# A nanobody against a tetratricopeptide repeat protein from Clostridium celatum

Target sequence: MLKSGDYYADVVANYTKAEEYYNLAKPFVSKTDEIYYKLAMLDVHQEKFEDAIVDLEEAINVNSENENYYRALGTIYFNENDNEKALEFIRKAFMVNENDVLTLNNAACYYMIVEEDVWRAYANIESAYDDMPKELDEKTKATIIDNYNKIKKVYDVVANDSGAVITVPTLELVY

Starting nanobody, numbered sequentially along the chain: EVQLVESGGGVVQPGGSLRLSCVASRIINRKFALAWYRQTPGNQRDWLATINSRGDTRYADSVKGRFTVSRDNAKNTVYLQMNSLRPEDTALYYCRDENFDYWGQGTLVTVSS

In silico complex, binder last:
Amino acid sequence: MLKSGDYYADVVANYTKAEEYYNLAKPFVSKTDEIYYKLAMLDVHQEKFEDAIVDLEEAINVNSENENYYRALGTIYFNENDNEKALEFIRKAFMVNENDVLTLNNAACYYMIVEEDVWRAYANIESAYDDMPKELDEKTKATIIDNYNKIKKVYDVVANDSGAVITVPTLELVY
Amino acid sequence: EVQLVESGGGVVQPGGSLRLSCVASRIINRKFALAWYRQTPGNQRDWLATINSRGDTRYADSVKGRFTVSRDNAKNTVYLQMNSLRPEDTALYYCRDENFDYWGQGTLVTVSS
Repeated sequence: MLKSGDYYADVVANYTKAEEYYNLAKPFVSKTDEIYYKLAMLDVHQEKFEDAIVDLEEAINVNSENENYYRALGTIYFNENDNEKALEFIRKAFMVNENDVLTLNNAACYYMIVEEDVWRAYANIESAYDDMPKELDEKTKATIIDNYNKIKKVYDVVANDSGAVITVPTLELVY
Repeated sequence: EVQLVESGGGVVQPGGSLRLSCVASRIINRKFALAWYRQTPGNQRDWLATINSRGDTRYADSVKGRFTVSRDNAKNTVYLQMNSLRPEDTALYYCRDENFDYWGQGTLVTVSS
């Protein structure tokens, strides 16, 4: 049931079928927070962000110690231009797991885009870049590498000229 | 969680020197950067200096040439060497984790004639 849901989500991109299988699996799994997270990610793919927030809140209600749920909320709120909530949930994700490279990537993006704090942005993205797990999917890895290269370019300018006017690069948060 | 502890504050005469320490109290496997700030009563915390994991340093204009930040990774410690101290350097001095806002409790520096 759960693997059938993953197949329809990741391979077929039939989100209606994926949702059906995840809901069928729910009474048979002990870690129901993971089902709510999978449902939330289907909602994100369909741009159903209010539904995604509800599912992520349910996941947190079951298990408050998974950084993935807070990180996803942070990204949703950032993309909805709620910078205050975005930072709140990026911070909560970091408090749960300060070594999560996806959260470090998102914090770097926030500091660069919202605060134009090049040094804090570089500190976070350097950590994410250097500590990427080998098993990280190639698309996420490419996103972090691209963000790193853009932030490092700005950092190298500012480190050599503290008065330099910066152009904020286009950066991508991850879920 | 990371705990940051500042030490080395005290009373010093103008023109004197003081070395502050900031110790991270847990084993860190991630790279980290630390910054020094100071605060006078009724004012916001002012940034002074940053040292990142590569050893790159940056200084506020108000302290450039007088203060030097350095690190000892074996001790998880960052130092602030303060020279040519002035009465306006009197403040509570904090360190901060640059990844996120972990702050120490501060150490008091008083420069009095």

All the structures and binding effects here come from computation, and none has been measured.

## CDR3 and the target's Phe94

Changing the binder's Phe100 to Gln would impair recognition of the target. True? True, recognition is predicted to suffer relative to the starting design, our first reference. The CDR3 phenylalanine lies against target Ile90, Arg91, Phe94 and Ala107, while glutamine reaches only Phe94. A polar amide probably covers this largely nonpolar patch less well than a ring, so Phe100 stays.

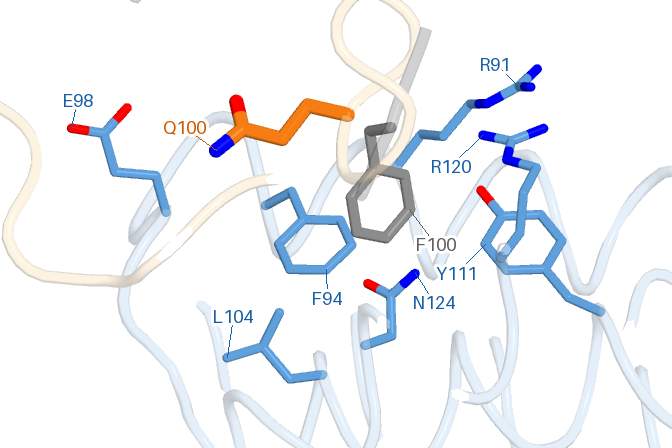
Phe100 to Gln near target Arg91, Phe94 and Tyr111, with the old side chain gray, the new one orange and target residues blue. Dashes in these pictures mark polar contacts in a single prediction; the discussion ignores those that don't recur across predictions.

Could Asn52 to Met with Asn99 to Tyr give the binder a tighter hold? No, the predicted hold stays similar. Methionine trades contact with target Trp119 and a hydrogen bond to Tyr155 for contact with Tyr122 and Ala123. Tyrosine spreads over target Phe94, Leu104, Asn124 and Ser127, but two salt bridges disappear elsewhere. Gains and losses may cancel, and neither substitution is kept.

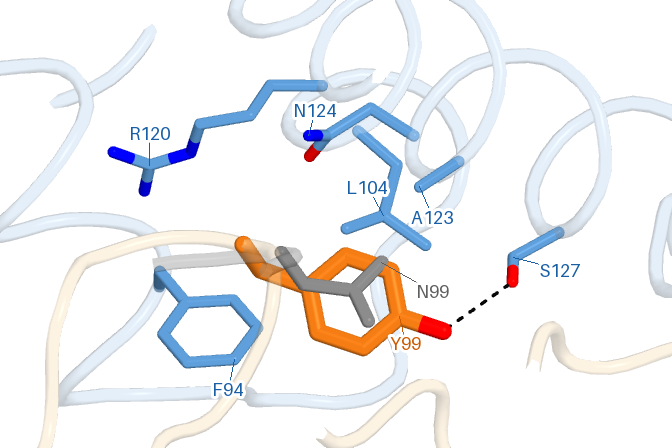
Asn99 to Tyr, with target Phe94, Leu104, Asn124 and Ser127.

Would you estimate that Asn99 to Arg alone improves, impairs or maintains binding? It likely improves it. Asparagine hydrogen-bonds to target Tyr111 and Asn124, whereas arginine rests against Ala123 and Asn124. With hydrogen bonds lost, the contacts do not readily explain the gain. This mutant becomes the reference.

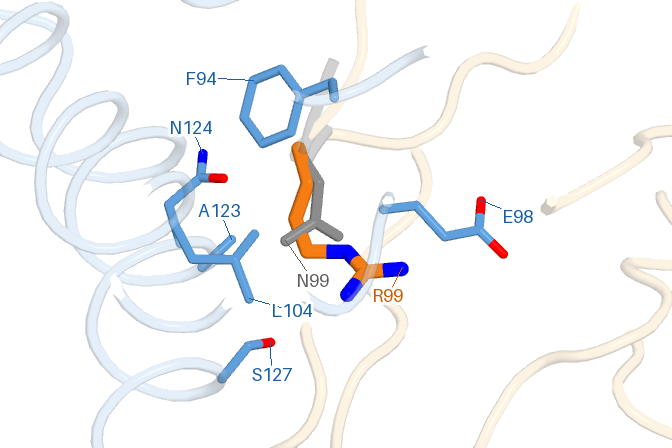
Asn99 to Arg, with target Leu104, Ala123 and Asn124.

## CDR2 and the target's Trp119

With Asn52 to Phe and Arg58 to Lys, is binding increased, decreased or unchanged? Increased, the prediction says. Phe52 gives up asparagine's hydrogen bond but nestles among target Trp119, Tyr122, Ala123 and Tyr155, an aromatic cluster that plausibly suits a ring. Lys58 keeps arginine's contact with target Trp119 and adds Tyr155 and Ala159. Either could be responsible, and both enter the reference.

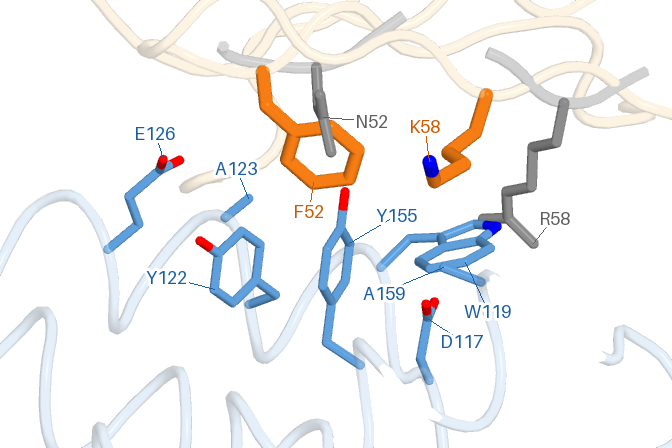
Asn52 to Phe and Arg58 to Lys, with target Trp119, Tyr122, Tyr155 and Ala159.

Does a mutant with Lys58 to Phe and Glu98 to Tyr gain or lose affinity? It loses predicted affinity. Phe58 meets the same three target residues as lysine did. Tyr98 adds target Trp119 but loses a backbone hydrogen bond to Asn124, and removes a negative charge beside target Arg120. The binder's Arg30 also lets go of target Asn99 and Asp131. The cause cannot be singled out, and the reference stands.

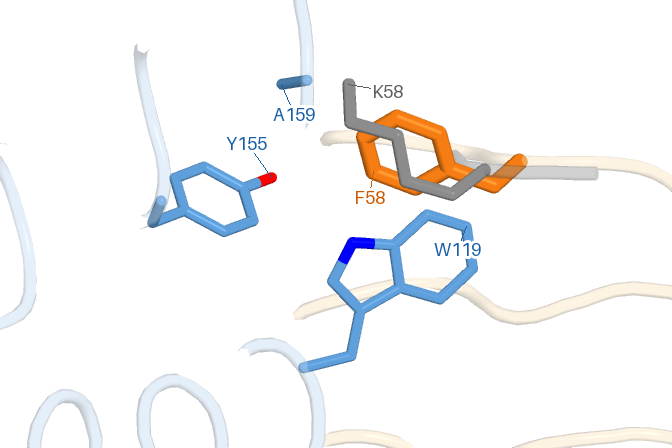
Lys58 to Phe, with target Trp119, Tyr155 and Ala159.

## The target's arginines and the surrounding loops of the binder

Asp101 to Gln would impair recognition. True? True, modelled recognition is poorer. The binder's aspartate forms salt bridges with both target Arg91 and Arg120, while neutral glutamine finds no lasting partner. Losing that charge pairing is the likely cost, so Asp101 stays.

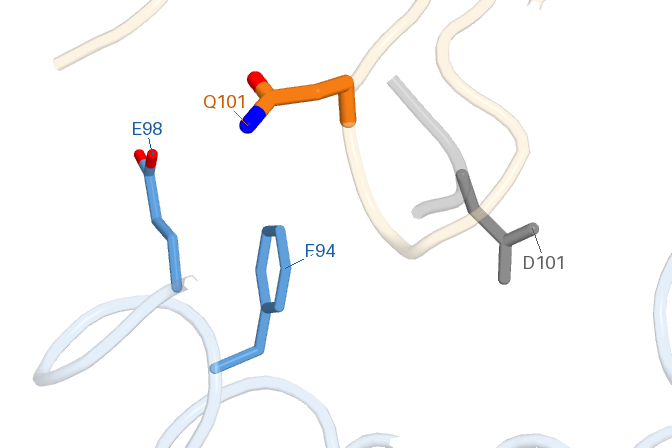
Asp101 to Gln, with the old binder laid onto the new pose and target Phe94 and Glu98 drawn.

Could Arg30 to Tyr with Arg99 to Thr tighten the hold? No, a much looser hold is predicted. Arg30 hydrogen-bonds to target Asn99 and pairs with Asp131, and tyrosine does neither. In the current reference, Arg99 lies along target Phe94, Leu104 and Asn124. The shorter threonine misses Leu104, though it gains a backbone hydrogen bond to Tyr111. Lost reach or lost charge may matter, and both arginines are retained.

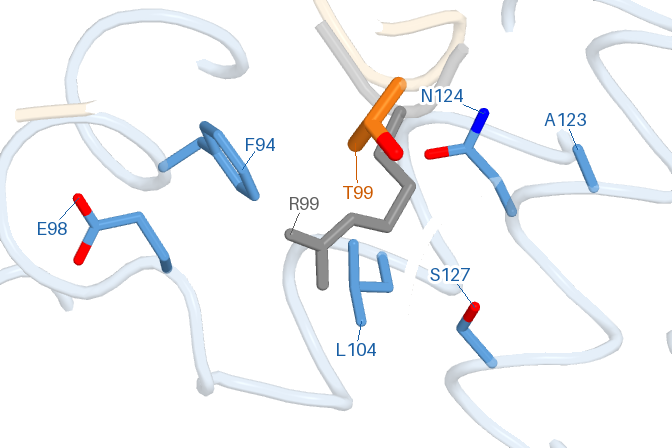
Arg99 to Thr, with target Phe94, Leu104 and Asn124.

What would you expect from Phe52 to Trp with Phe100 to Asn: improved, impaired or maintained binding? It is likely to be severely impaired. Tryptophan keeps all of Phe52's partners and adds target Glu126, though the binder's Arg54 loses its salt bridge there. Asn100 hydrogen-bonds to target Arg91 but no longer touches Met95. The earlier glutamine mutant makes a polar residue at 100 suspect, but tryptophan is not thereby cleared. Both are dropped.

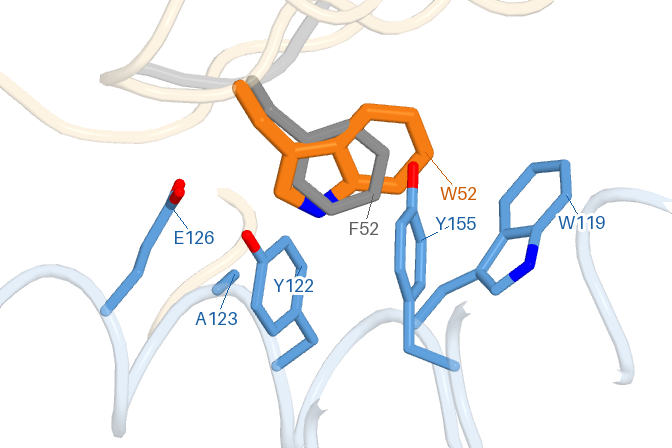
Phe52 to Trp, with target Trp119, Tyr122, Ala123, Glu126 and Tyr155.

How would you classify binding after Arg96 to Lys: increased, decreased or unchanged? Sharply decreased, by the calculation. Either side chain places a positive charge near target Arg120, so the local contacts do not explain it. Elsewhere, the binder's Arg54 loses its salt bridge to target Glu126, and Lys58 leaves target Tyr155. Arg96 may help hold the binder's loops in position, and it stays.

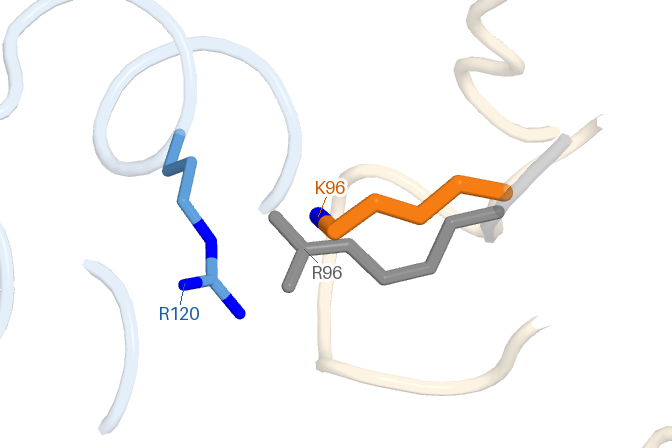
Arg96 to Lys, with target Arg120.

Does the Asp101 to Tyr mutant gain or lose affinity? It is computed to lose affinity and is set aside. Tyrosine touches both target arginines and hydrogen-bonds to Arg91, but forms neither salt bridge. Together with the glutamine result, this suggests that the site needs negative charge more than mere contact.

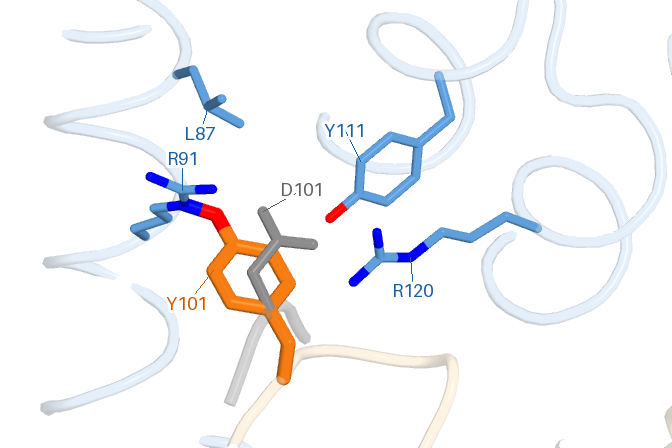
Asp101 to Tyr, with target Arg91 and Arg120.

Shortening the binder's Glu98 to Asp would impair recognition. True? True, the prediction is for weaker recognition, and Glu98 remains. Aspartate gains a salt bridge to target Arg120, but loses glutamate's close packing against it and the backbone hydrogen bond to Asn124. The neighbouring binder Arg99 also leaves target Leu104. Fit may count for more here than an extra ion pair.

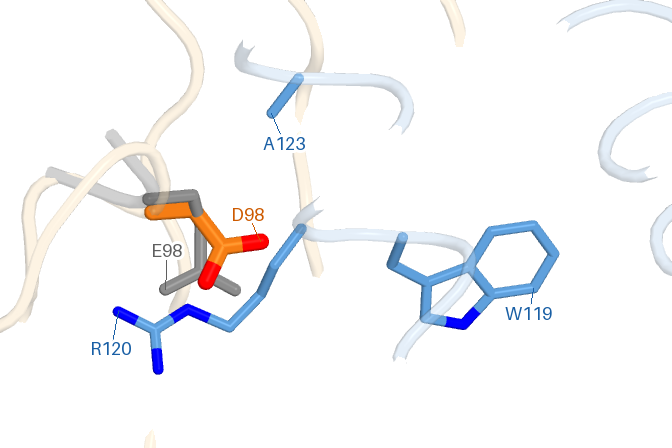
Glu98 to Asp, with target Trp119, Arg120 and Ala123.

Could Arg30 to Gln, Phe52 to Asn and Asp101 to His together strengthen the hold? No, the modelled hold is far looser. Gln30 and His101 make no persistent contact, forfeiting the salt bridges to target Asp131, Arg91 and Arg120. Asn52 recovers its hydrogen bond to target Tyr155 but abandons Tyr122 and Ala123. Three regions change at once, so their shares are unknown. The reference is unchanged.

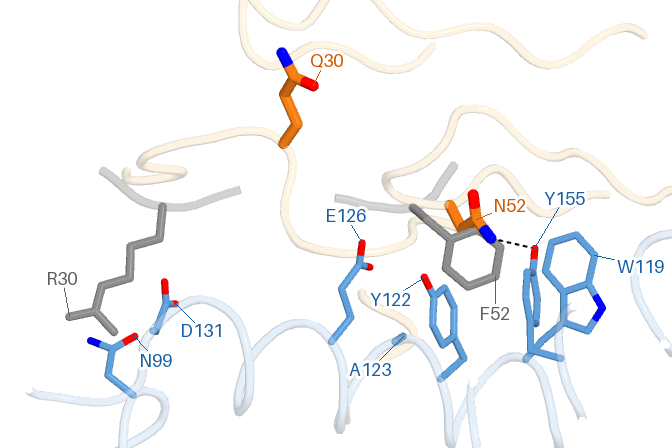
Phe52 to Asn and Arg30 to Gln, with target Asn99, Trp119, Tyr122, Asp131 and Tyr155.

## The surface around the target's Glu126, Asp130 and Asp131

Would you estimate that Asn29 to Lys, Ser53 to Lys and Lys58 to Ala improve, impair or maintain binding? They likely improve it. Position 29 has no stable target contact before or after, and Ala58 keeps only target Trp119. Ser53 offered a hydrogen bond to target Glu126. Lys53 bonds to it through the backbone, lies along Glu126 and Asp130, and pairs with Asp131, while the binder's Arg30 loses its own bridge there. A long, positive side chain on this acidic patch is a plausible explanation, though it is not isolated. All three pass into the reference.

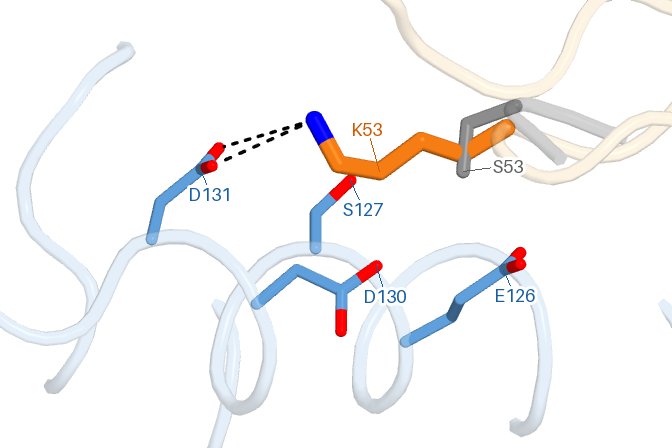
Ser53 to Lys, with target Glu126, Asp130 and Asp131.

With Arg30 to Trp and Lys53 to Asn, is binding increased, decreased or unchanged? Predicted binding is decreased. Tryptophan loses arginine's remaining contact with target Asp131. Asn53 still meets target Glu126 and hydrogen-bonds to Asp130, but cannot form lysine's salt bridge. The binder's Lys31 picks up target Asp131, apparently without making up for two lost positive charges. Neither substitution is kept.

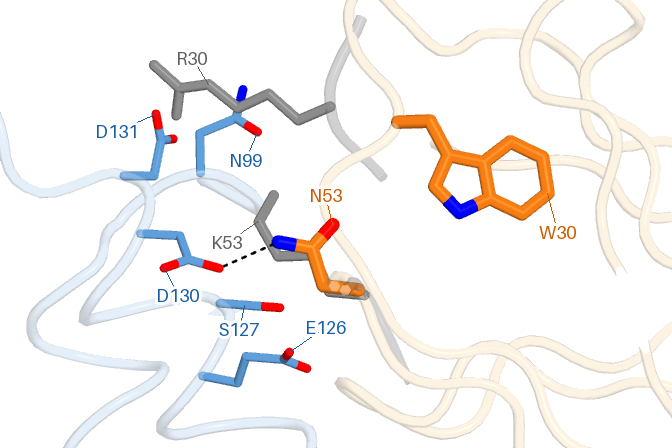
Lys53 to Asn and Arg30 to Trp, with target Glu126, Asp130 and Asp131.

Does a mutant with Phe32 to His, Phe52 to Val and Asp101 to Thr gain or lose affinity? It loses a great deal of predicted affinity and is discarded. Its placement on the target is too uncertain for new contacts to be read. Phe32 only grazed target Ser127, whereas Phe52 filled the aromatic cluster and Asp101 bridged two target arginines. Removing those two is the more obvious suspect, though Phe32 could support the binder's own structure.

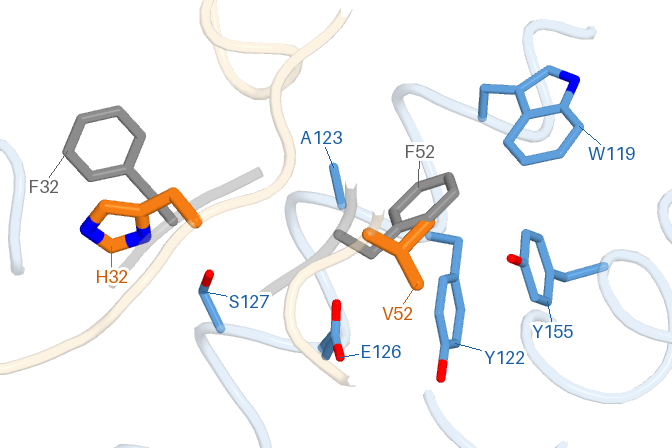
Phe52 to Val and Phe32 to His, with target Trp119, Tyr122, Ser127 and Tyr155.

Arg26 to Leu, Lys53 to Asn and Arg99 to Glu would together impair recognition. True? True, and the computed loss is large. Leu26 gives up a salt bridge to target Glu98, and Asn53 keeps only a backbone hydrogen bond to target Glu126. The binder's Glu99 leaves target Phe94 and Leu104 for Ala123 and Ser127, while still touching Asn124. Making the binder so much more negative probably suits the target's acidic residues poorly, and the reference stands.

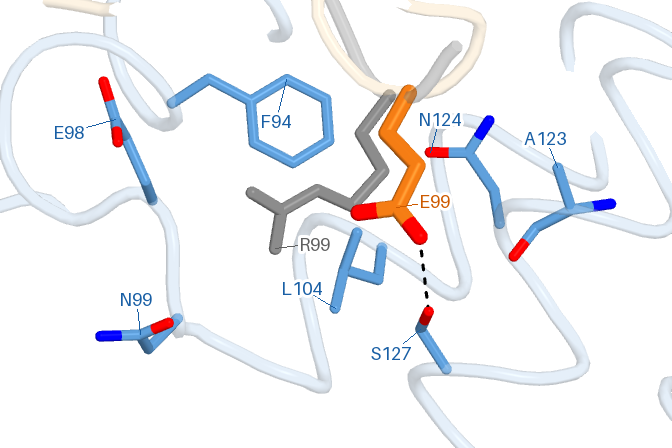
Arg99 to Glu, with target Phe94, Leu104, Ala123, Asn124 and Ser127.

Could Arg30 to Lys, Lys53 to Ser and Asp101 to Tyr give a tighter hold? No, a looser one is expected, and none is adopted. Lys30 forms a salt bridge with target Asp131 as position 53 loses its own, and Ser53 bonds only to Glu126. Tyr101 touches target Arg91 but loses both salt bridges. That substitution was already unfavorable alone, so it may account for the decline.

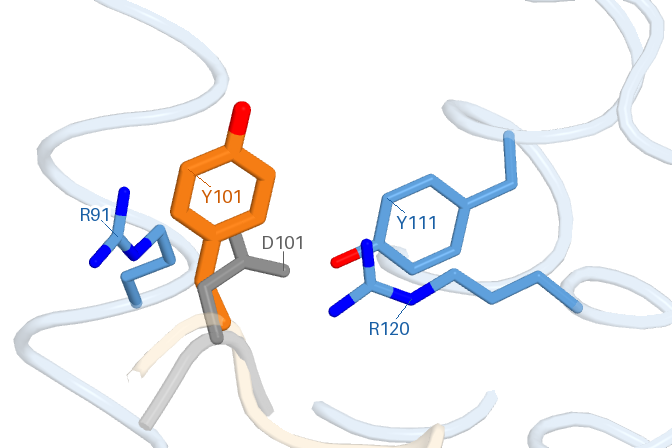
Asp101 to Tyr, with target Arg91, Tyr111 and Arg120.

## What the target asks of a binder

The best design carries Asn29 to Lys, Asn52 to Phe, Ser53 to Lys, Arg58 to Ala and Asn99 to Arg. It is predicted to bind far better than the start, with a confidently modelled interface.

Its sequence: EVQLVESGGGVVQPGGSLRLSCVASRIIKRKFALAWYRQTPGNQRDWLATIFKRGDTAYADSVKGRFTVSRDNAKNTVYLQMNSLRPEDTALYYCRDERFDYWGQGTLVTVSS

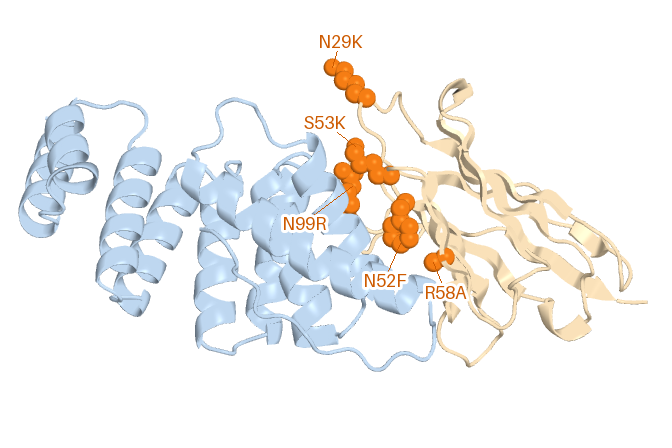
The whole final complex, with the target pale blue, the binder pale orange and the side chains that differ from the start as orange spheres.

In CDR3, the predictions favor Phe100 against target Arg91, Phe94 and Met95, and negatively charged Asp101 between target Arg91 and Arg120. They also favor the long Arg99 beside target Phe94, Leu104 and Asn124, along with Glu98 and Arg96 near target Arg120. Each of these preferences is backed by a single substitution.

Elsewhere the evidence comes from combined changes or contacts alone. It points to phenylalanine at 52 among target Trp119, Tyr122 and Tyr155, and to positive side chains facing the target's acids: Lys53, Arg54 and Arg30 around Glu126, Asp130 and Asp131, and Arg26 at target Glu98. Position 58 can be as small as alanine.

The predictions argue against polar amides at 100, uncharged replacements at 101 and stripping positive charge from the side facing the acidic patch. Even conservative substitutions at 96 and 98 are predicted to weaken binding.